Interviewer: The target is human Neuralized-like protein 4 (NEURL4): TLEFLENHGKNILLSNGNRTATRVASYNQGIVVINQPLVPQLLVQVRIDFLNRQWTSSLVLGVITCAPERLNFPASACALKRAAWLLRGRGVFHNGLKICEKFGPNLDTCPEGTILGLRLDSSGGLHLHVNGVDQGVAVPDVPQPCHALVDLYGQCEQVTIVNP

The starting design is an 83-residue minibinder: SKEEDLFKEAEEFAKFALELLETGDYFYAAEYYLMAAENALEAGNPELAFEYARKAIELAKKSGDEELLEEAEELLEKIKEEL

Here is the predicted structure of the unmutated complex.
């Protein structure tokens, strides 16, 4: 069963059988990781449950390719300088560097109730899904194994893992 | 070379920090200036690292994030040792 790992950002509280992550303080320290690596038939989906629009930026979504169980998380996912491919706003980032200016919708404008999904295709390409619609390949060849990551940053205060 | 790559990355981080400033996200802007400063220092350019670290400090103050401010101030002190 898909759950968030117990190793997470310090401002996160896990609930609902570790399928719901809530950032309970501040605006950062909200990194969570899905407990199973991505494989081609696996679609990991999270629903945005609560947003606080006082912040300009919202959640970051992506993957890490290092072992997540004992990783020391920085205050934000964008500060991961290795083993990370991230979607933030409209951009795609690898190890903190923007590698694509525009991919898919602007994550900073996704409303509550949006369901965001990640999956690998058979070639190792990372796909973003938004409300069930495949946005295409964000990253063409992600090293495996990799784990899905959500950073409950800024606006994003709660997400829940949902079944496809 | 490694130094050239680090310098180019520092410039990319600083460029993105400026974009973040335009939208008012002071925390991310400060983080990116801090990353730029770290890369500039590792690339052997402590003068540029100093400039980026000072910007990170200014923006960390505006963000209200005291942990980030402490990190930025510690980096600035480290950079001063190489000026």
């Amino acid at each position: 069963t898909l759950e968030f790992l117990e190793n997470h950002g310090k401002n996160i509280l896990l609930s609902n059988g570790n399928r719901t992550a809530t950032r309970v303080a501040s605006y950062n320290q909200g990194i969570v990781v899905i407990n199973q690596p991505l494989v081609p038939q696996l679609l990991v989906q999270v629903r945005i449950d609560f947003l606080n629009r006082q912040w300009t930026s919202s959640l970051v979504l992506g993957v890490i390719t290092c072992a997540p169980e004992r990783l020391n998380f920085p205050a934000s996912a964008c500060a991961l300088k290795r083993a990370a491919w991230l979607l933030r706003g409209r951009g795609v980032f690898h190890n903190g560097l923007k590698i694509c200016e525009k991919f898919g919708p602007n994550l900073d404008t996704c409303p509550e109730g949006t369901i965001l999904g990640l999956r690998l295709d058979s070639s190792g390409g990372l796909h973003l899904h938004v409300n069930g619609v495949d946005q295409g390949v964000a990253v063409p060849d992600v090293p495996q194994p990799c784990h899905a990551l959500v950073d409950l940053y800024g606006q994003c205060e709660q997400v829940t893992i949902v079944n496809p | 070379s490694k130094e050239e790559d680090l310098f180019k990355e520092a410039e990319e981080f600083a460029k993105f920090a400026l974009e973040l400033l335009e939208t008012g996200d002071y925390f991310y802007a400060a983080e990116y200036y801090l990353m730029a400063a770290e890369n500039a220092l590792e690339a052997g350019n402590p003068e540029l690292a100093f400039e980026y670290a000072r910007k990170a400090i200014e923006l960390a103050k505006k963000s209200g994030d005291e942990e980030l401010l402490e990190e930025a101030e510690e980096l600035l002190e480290k950079i001063k040792e190489e000026l």

How does it sit?

Designer: Mainly on its first two helices. The first lies against target Phe93, Gly96, Leu97 and Lys98, while the second reaches target Tyr27, Cys78, Lys81 and Tyr153. All structures and outcomes here are computed predictions, plausible but never measured.

Interviewer: Binder Tyr28 nestles against target Ser57, Ser76, Cys78, Arg88 and Tyr153. Is tyrosine 28 to tryptophan an upgrade?

Designer: No, it's a predicted downgrade, so tyrosine stays. The variant has no reliable placement, perhaps because the larger ring fits this site poorly.

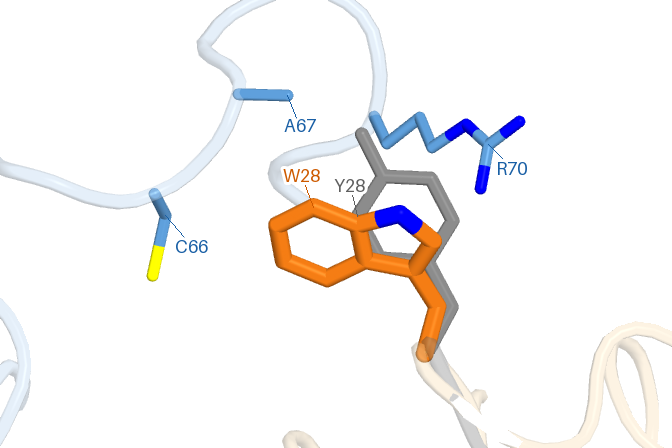
Tyrosine 28 to tryptophan, with the old binder overlaid on the new pose, shows the old side chain in gray, the new in orange, and target Cys66, Ala67 and Arg70 in blue. These views use one predicted model apiece and draw its polar contacts as dashes; the discussion ignores those that don't recur across predictions.

Interviewer: Binder Phe16 rests on target Phe93 and Lys98. Does phenylalanine 16 to leucine strengthen or weaken the complex?

Designer: It's predicted to strengthen it greatly, making this the best design so far. Leucine keeps both contacts, binder Tyr32 gains a hydrogen bond to target Arg88, and binder Tyr28 leaves target Ser76. A smaller hydrophobic side chain may let the helices settle better.

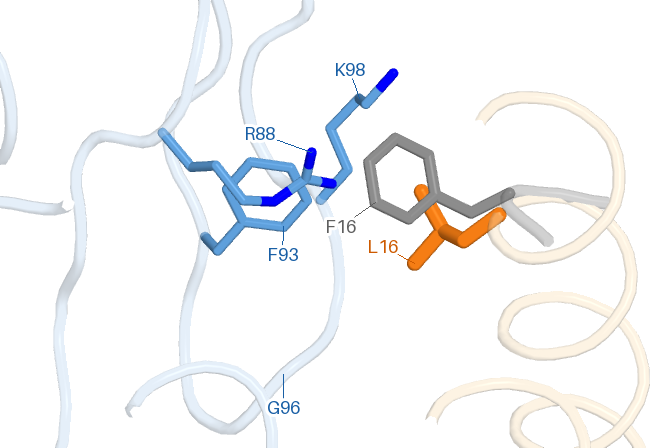
Phenylalanine 16 to leucine, with target Arg88, Phe93, Gly96 and Lys98.

Interviewer: Binder Asn39 grazes target Lys81, and binder Glu67, on helix 4, forms a salt bridge with target Lys10. Do asparagine 39 to glutamate and glutamate 67 to tryptophan together damage binding?

Designer: They do; predicted binding suffers badly, and neither is kept. No convincing pose emerges. Losing the salt bridge may matter, but the two effects can't be separated.

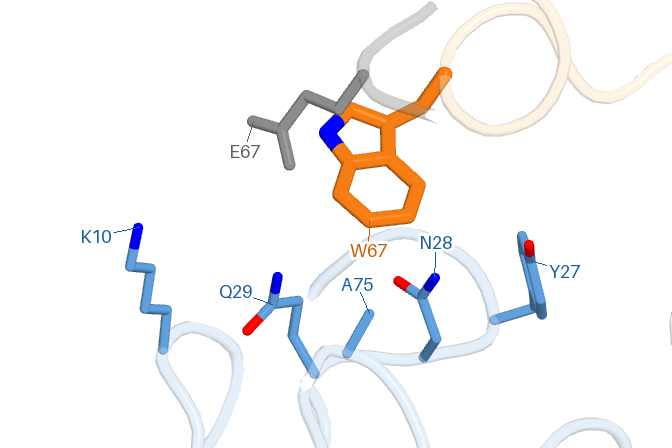
Glutamate 67 to tryptophan, with target Lys10, Tyr27 and Asn28.

Interviewer: On helix 1, binder Glu9 leans on target Leu97. Does glutamate 9 to methionine favor binding or disfavor it?

Designer: The prediction strongly disfavors it and leaves the pose uncertain. A greasier side chain apparently isn't enough, even beside a leucine.

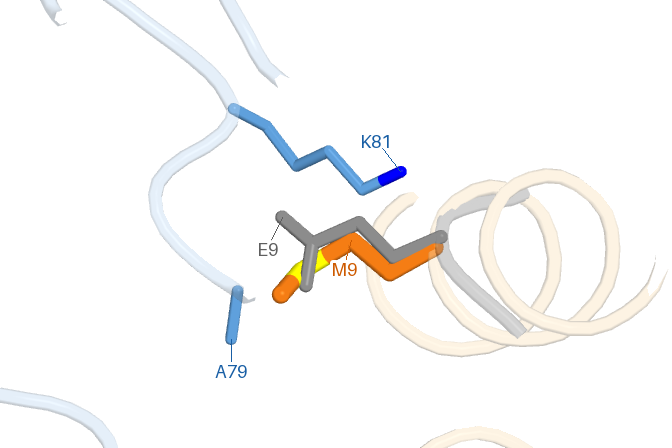
Glutamate 9 to methionine, with target Ala79 and Lys81 and the old binder overlaid on the new pose.

Interviewer: At that same contact, is glutamate 9 to glutamine likely to be harmful?

Designer: Yes, likely very harmful, so glutamate stays. Again there is no dependable pose. Glutamine is similar in shape but neutral, which suggests the charge matters, though the leucine contact doesn't explain why.

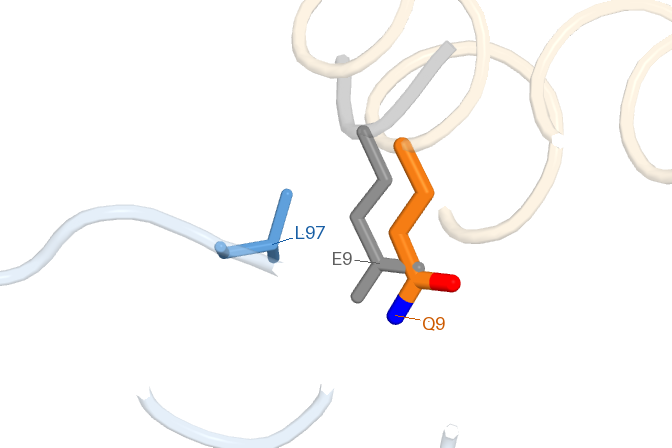
Glutamate 9 to glutamine, with target Leu97.

Interviewer: On helix 2, binder Tyr32 touches target Cys78 and hydrogen-bonds to target Arg88. What's the likely effect of tyrosine 32 to tryptophan?

Designer: A large predicted loss in binding, so it's dropped. The placement is unresolved, but tryptophan adds bulk and removes the hydroxyl, and either could hurt.

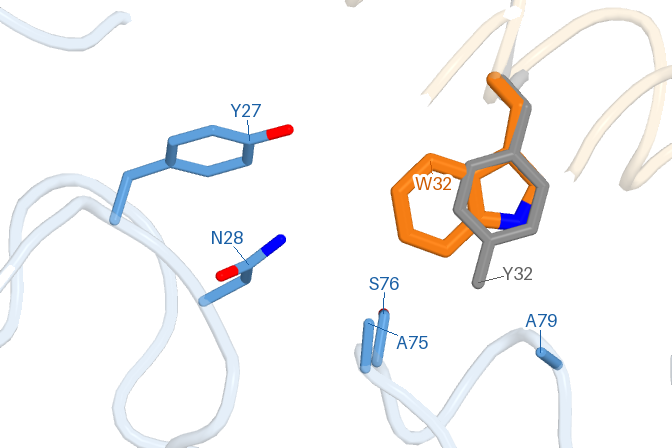
Tyrosine 32 to tryptophan, with target Tyr27, Asn28 and Ser76 and the old binder overlaid on the new pose.

Interviewer: Binder Phe13 covers target Gly96 and Leu97, while binder Tyr28 meets target Ser57, Cys78, Arg88 and Tyr153. Is phenylalanine 13 to threonine with tyrosine 28 to isoleucine an upgrade?

Designer: No, it's a steep predicted downgrade, and both rings stay. No trustworthy pose appears. The shorter, branched side chains probably leave gaps, though neither can be blamed alone.

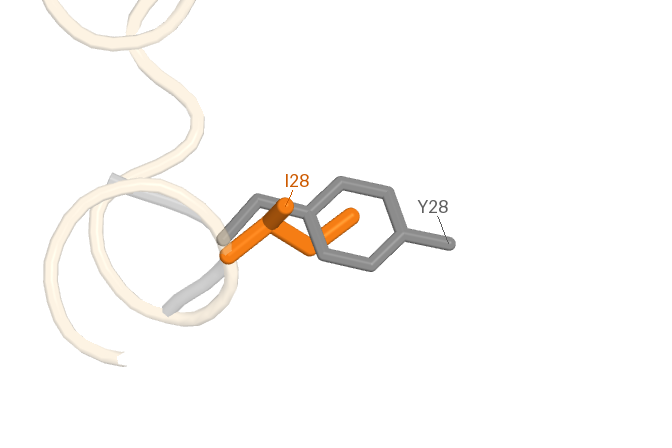
Tyrosine 28 to isoleucine, with the old binder overlaid on the new pose.

Interviewer: Binder Thr23 makes a backbone hydrogen bond to target Thr56, and binder Asn39 still brushes target Lys81. Do threonine 23 to lysine and asparagine 39 to aspartate strengthen or weaken the complex?

Designer: They're predicted to strengthen it, and both carry forward. Lys23 only skims target Thr56, while Asp39 forms a salt bridge with target Lys81. That lysine also trades binder Glu38 for Glu9 as a partner and meets binder Phe13. Binder Asp25 and Phe27 stop pressing on target Tyr153. Better charge pairing may explain the gain, but neither substitution is isolated.

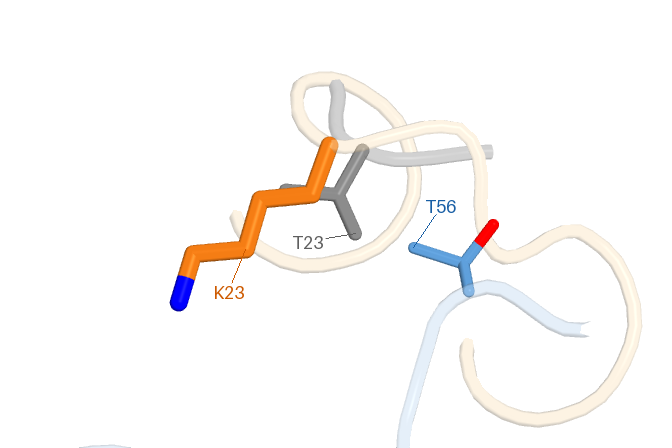
Threonine 23 to lysine, with target Thr56.

Interviewer: On helix 4, binder Leu68 hardly reaches target Tyr27. Does leucine 68 to glutamate damage binding?

Designer: It does; predicted binding suffers severely, so leucine stays. There is no clear pose, and so faint a contact doesn't explain the loss. Perhaps the charge disturbs the binder's own packing.

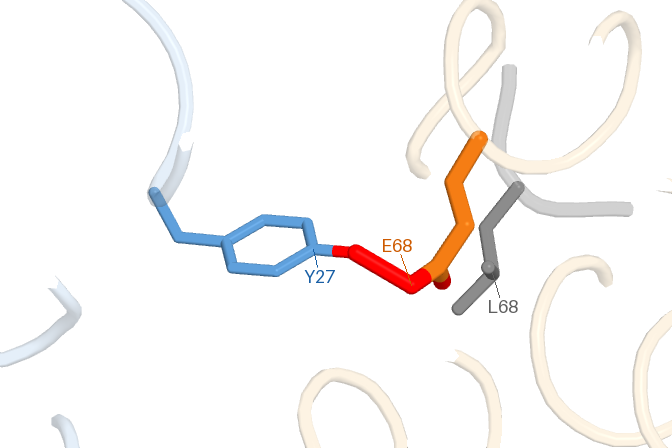
Leucine 68 to glutamate, with target Tyr27.

Interviewer: On helix 2, binder Phe27 lies against target Tyr27 and Trp55, and binder Met35 against target Cys78 and Ala79. Do phenylalanine 27 to leucine and methionine 35 to leucine favor binding or disfavor it?

Designer: They're predicted to favor it, giving the best design so far. Both leucines keep those contacts. Binder Asp25 gains a hydrogen bond to the backbone of target Ser57, and target Tyr153 now bonds to binder Glu31 instead of the backbone of binder Tyr28. Together, the compact leucines may seat those polar groups better.

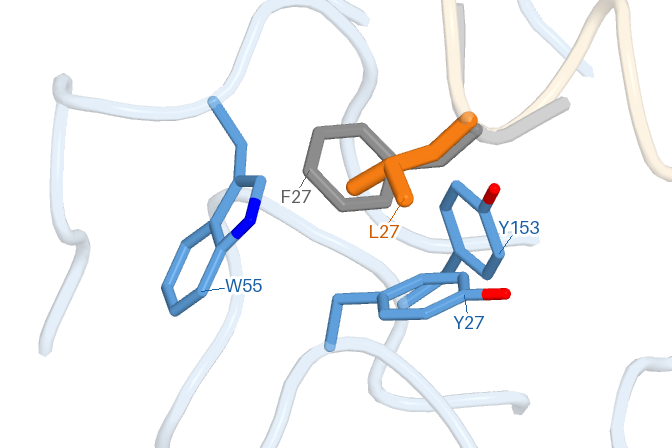
Phenylalanine 27 to leucine, with target Tyr27, Trp55 and Tyr153.

Interviewer: Binder Asp39 pairs with target Lys81. Is aspartate 39 to lysine likely to be harmful?

Designer: Yes, it's expected to harm binding, so aspartate stays. Lys39 finds no steady partner, and target Lys81 also loses binder Glu9 and Phe13, plausibly through repulsion between the lysines. Restored salt bridges from binder Glu38 and Glu67 don't compensate.

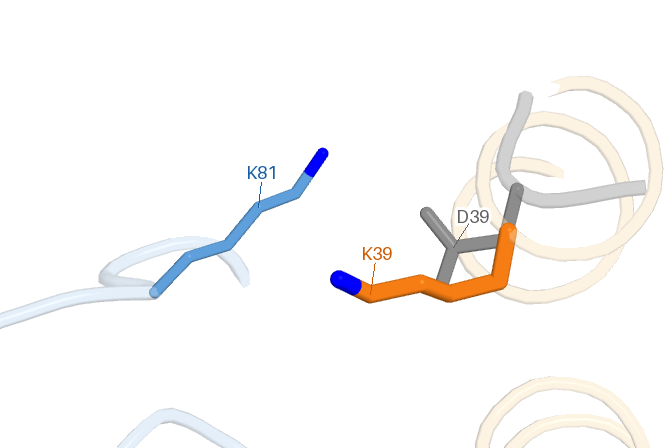
Aspartate 39 to lysine, with target Lys81.

Interviewer: On helix 1, binder Glu19 forms a salt bridge with target Lys98 but sits near the like charge of target Glu101. What's the likely effect of glutamate 19 to glutamine?

Designer: A large predicted loss, so it isn't kept. Gln19 scarcely meets target Lys98, and binder Glu9 slips off target Leu97, although binder Leu16 reaches it. The salt bridge seems to outweigh any repulsion.

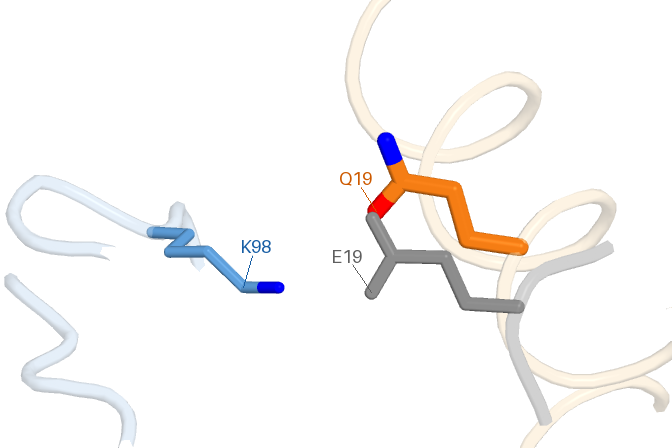
Glutamate 19 to glutamine, with target Lys98.

Interviewer: Binder Glu9 pairs with target Lys81 and touches target Leu97; binder Tyr28 still meets target Ser57, Cys78, Arg88 and Tyr153. Is glutamate 9 to tryptophan with tyrosine 28 to tryptophan an upgrade?

Designer: No, it's a major predicted downgrade, and both are dropped. Trp9 rests on target Lys81 without a salt bridge. Trp28 adds target Val60 and Ser76 and hydrogen-bonds to target Ser57, whose backbone loses binder Asp25. Extra contact apparently can't replace the lost polar pairings, though each substitution's share is unknown.

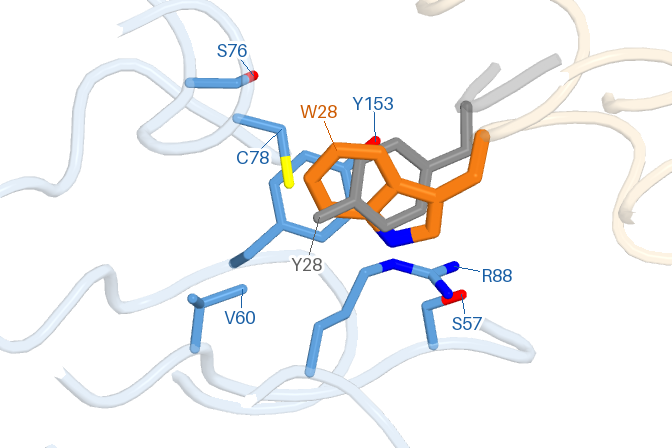
Tyrosine 28 to tryptophan, with target Ser57, Val60, Ser76, Cys78, Arg88 and Tyr153.

Interviewer: Starting from those same tyrosine contacts, does tyrosine 28 to tryptophan alone strengthen or weaken the complex?

Designer: It's predicted to weaken it greatly, with no reliable pose. As in the starting design, the larger ring seems a poor match.

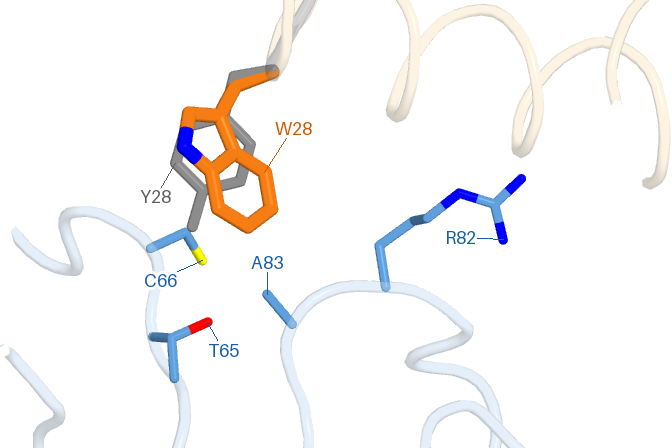
Tyrosine 28 to tryptophan, with target Thr65, Cys66, Arg82 and Ala83 and the old binder overlaid on the new pose.

Interviewer: Which design is best overall?

Designer: The one carrying Leu16, Lys23, Leu27, Leu35 and Asp39. It has a confidently modelled interface and is predicted to bind far better than the start: SKEEDLFKEAEEFAKLALELLEKGDYLYAAEYYLLAAEDALEAGNPELAFEYARKAIELAKKSGDEELLEEAEELLEKIKEEL

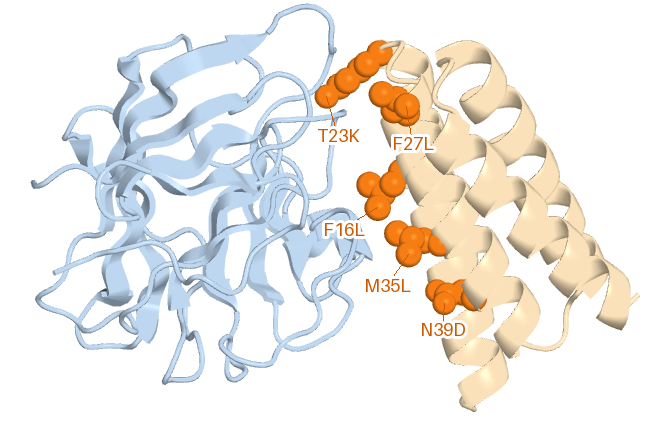
The final complex, with the target pale blue, the binder pale orange and side chains that differ from the start as orange spheres.

Interviewer: What does this target want from a binder?

Designer: The predictions favor a closely fitted hydrophobic face edged with acids. Binder Tyr28 and Tyr32 sit against target Cys78 and Arg88, and binder Phe13 covers target Leu97. Leucine suits binder position 16 and, as a pair, 27 and 35. Binder Glu9 and Asp39 pair with target Lys81, binder Glu19 pairs with target Lys98, and binder Asp25 and Glu31 supply hydrogen bonds.

On the binder, the predictions argue against tryptophan at 28 or 32, neutral residues at 9 or 19, lysine at 39 and glutamate at 68.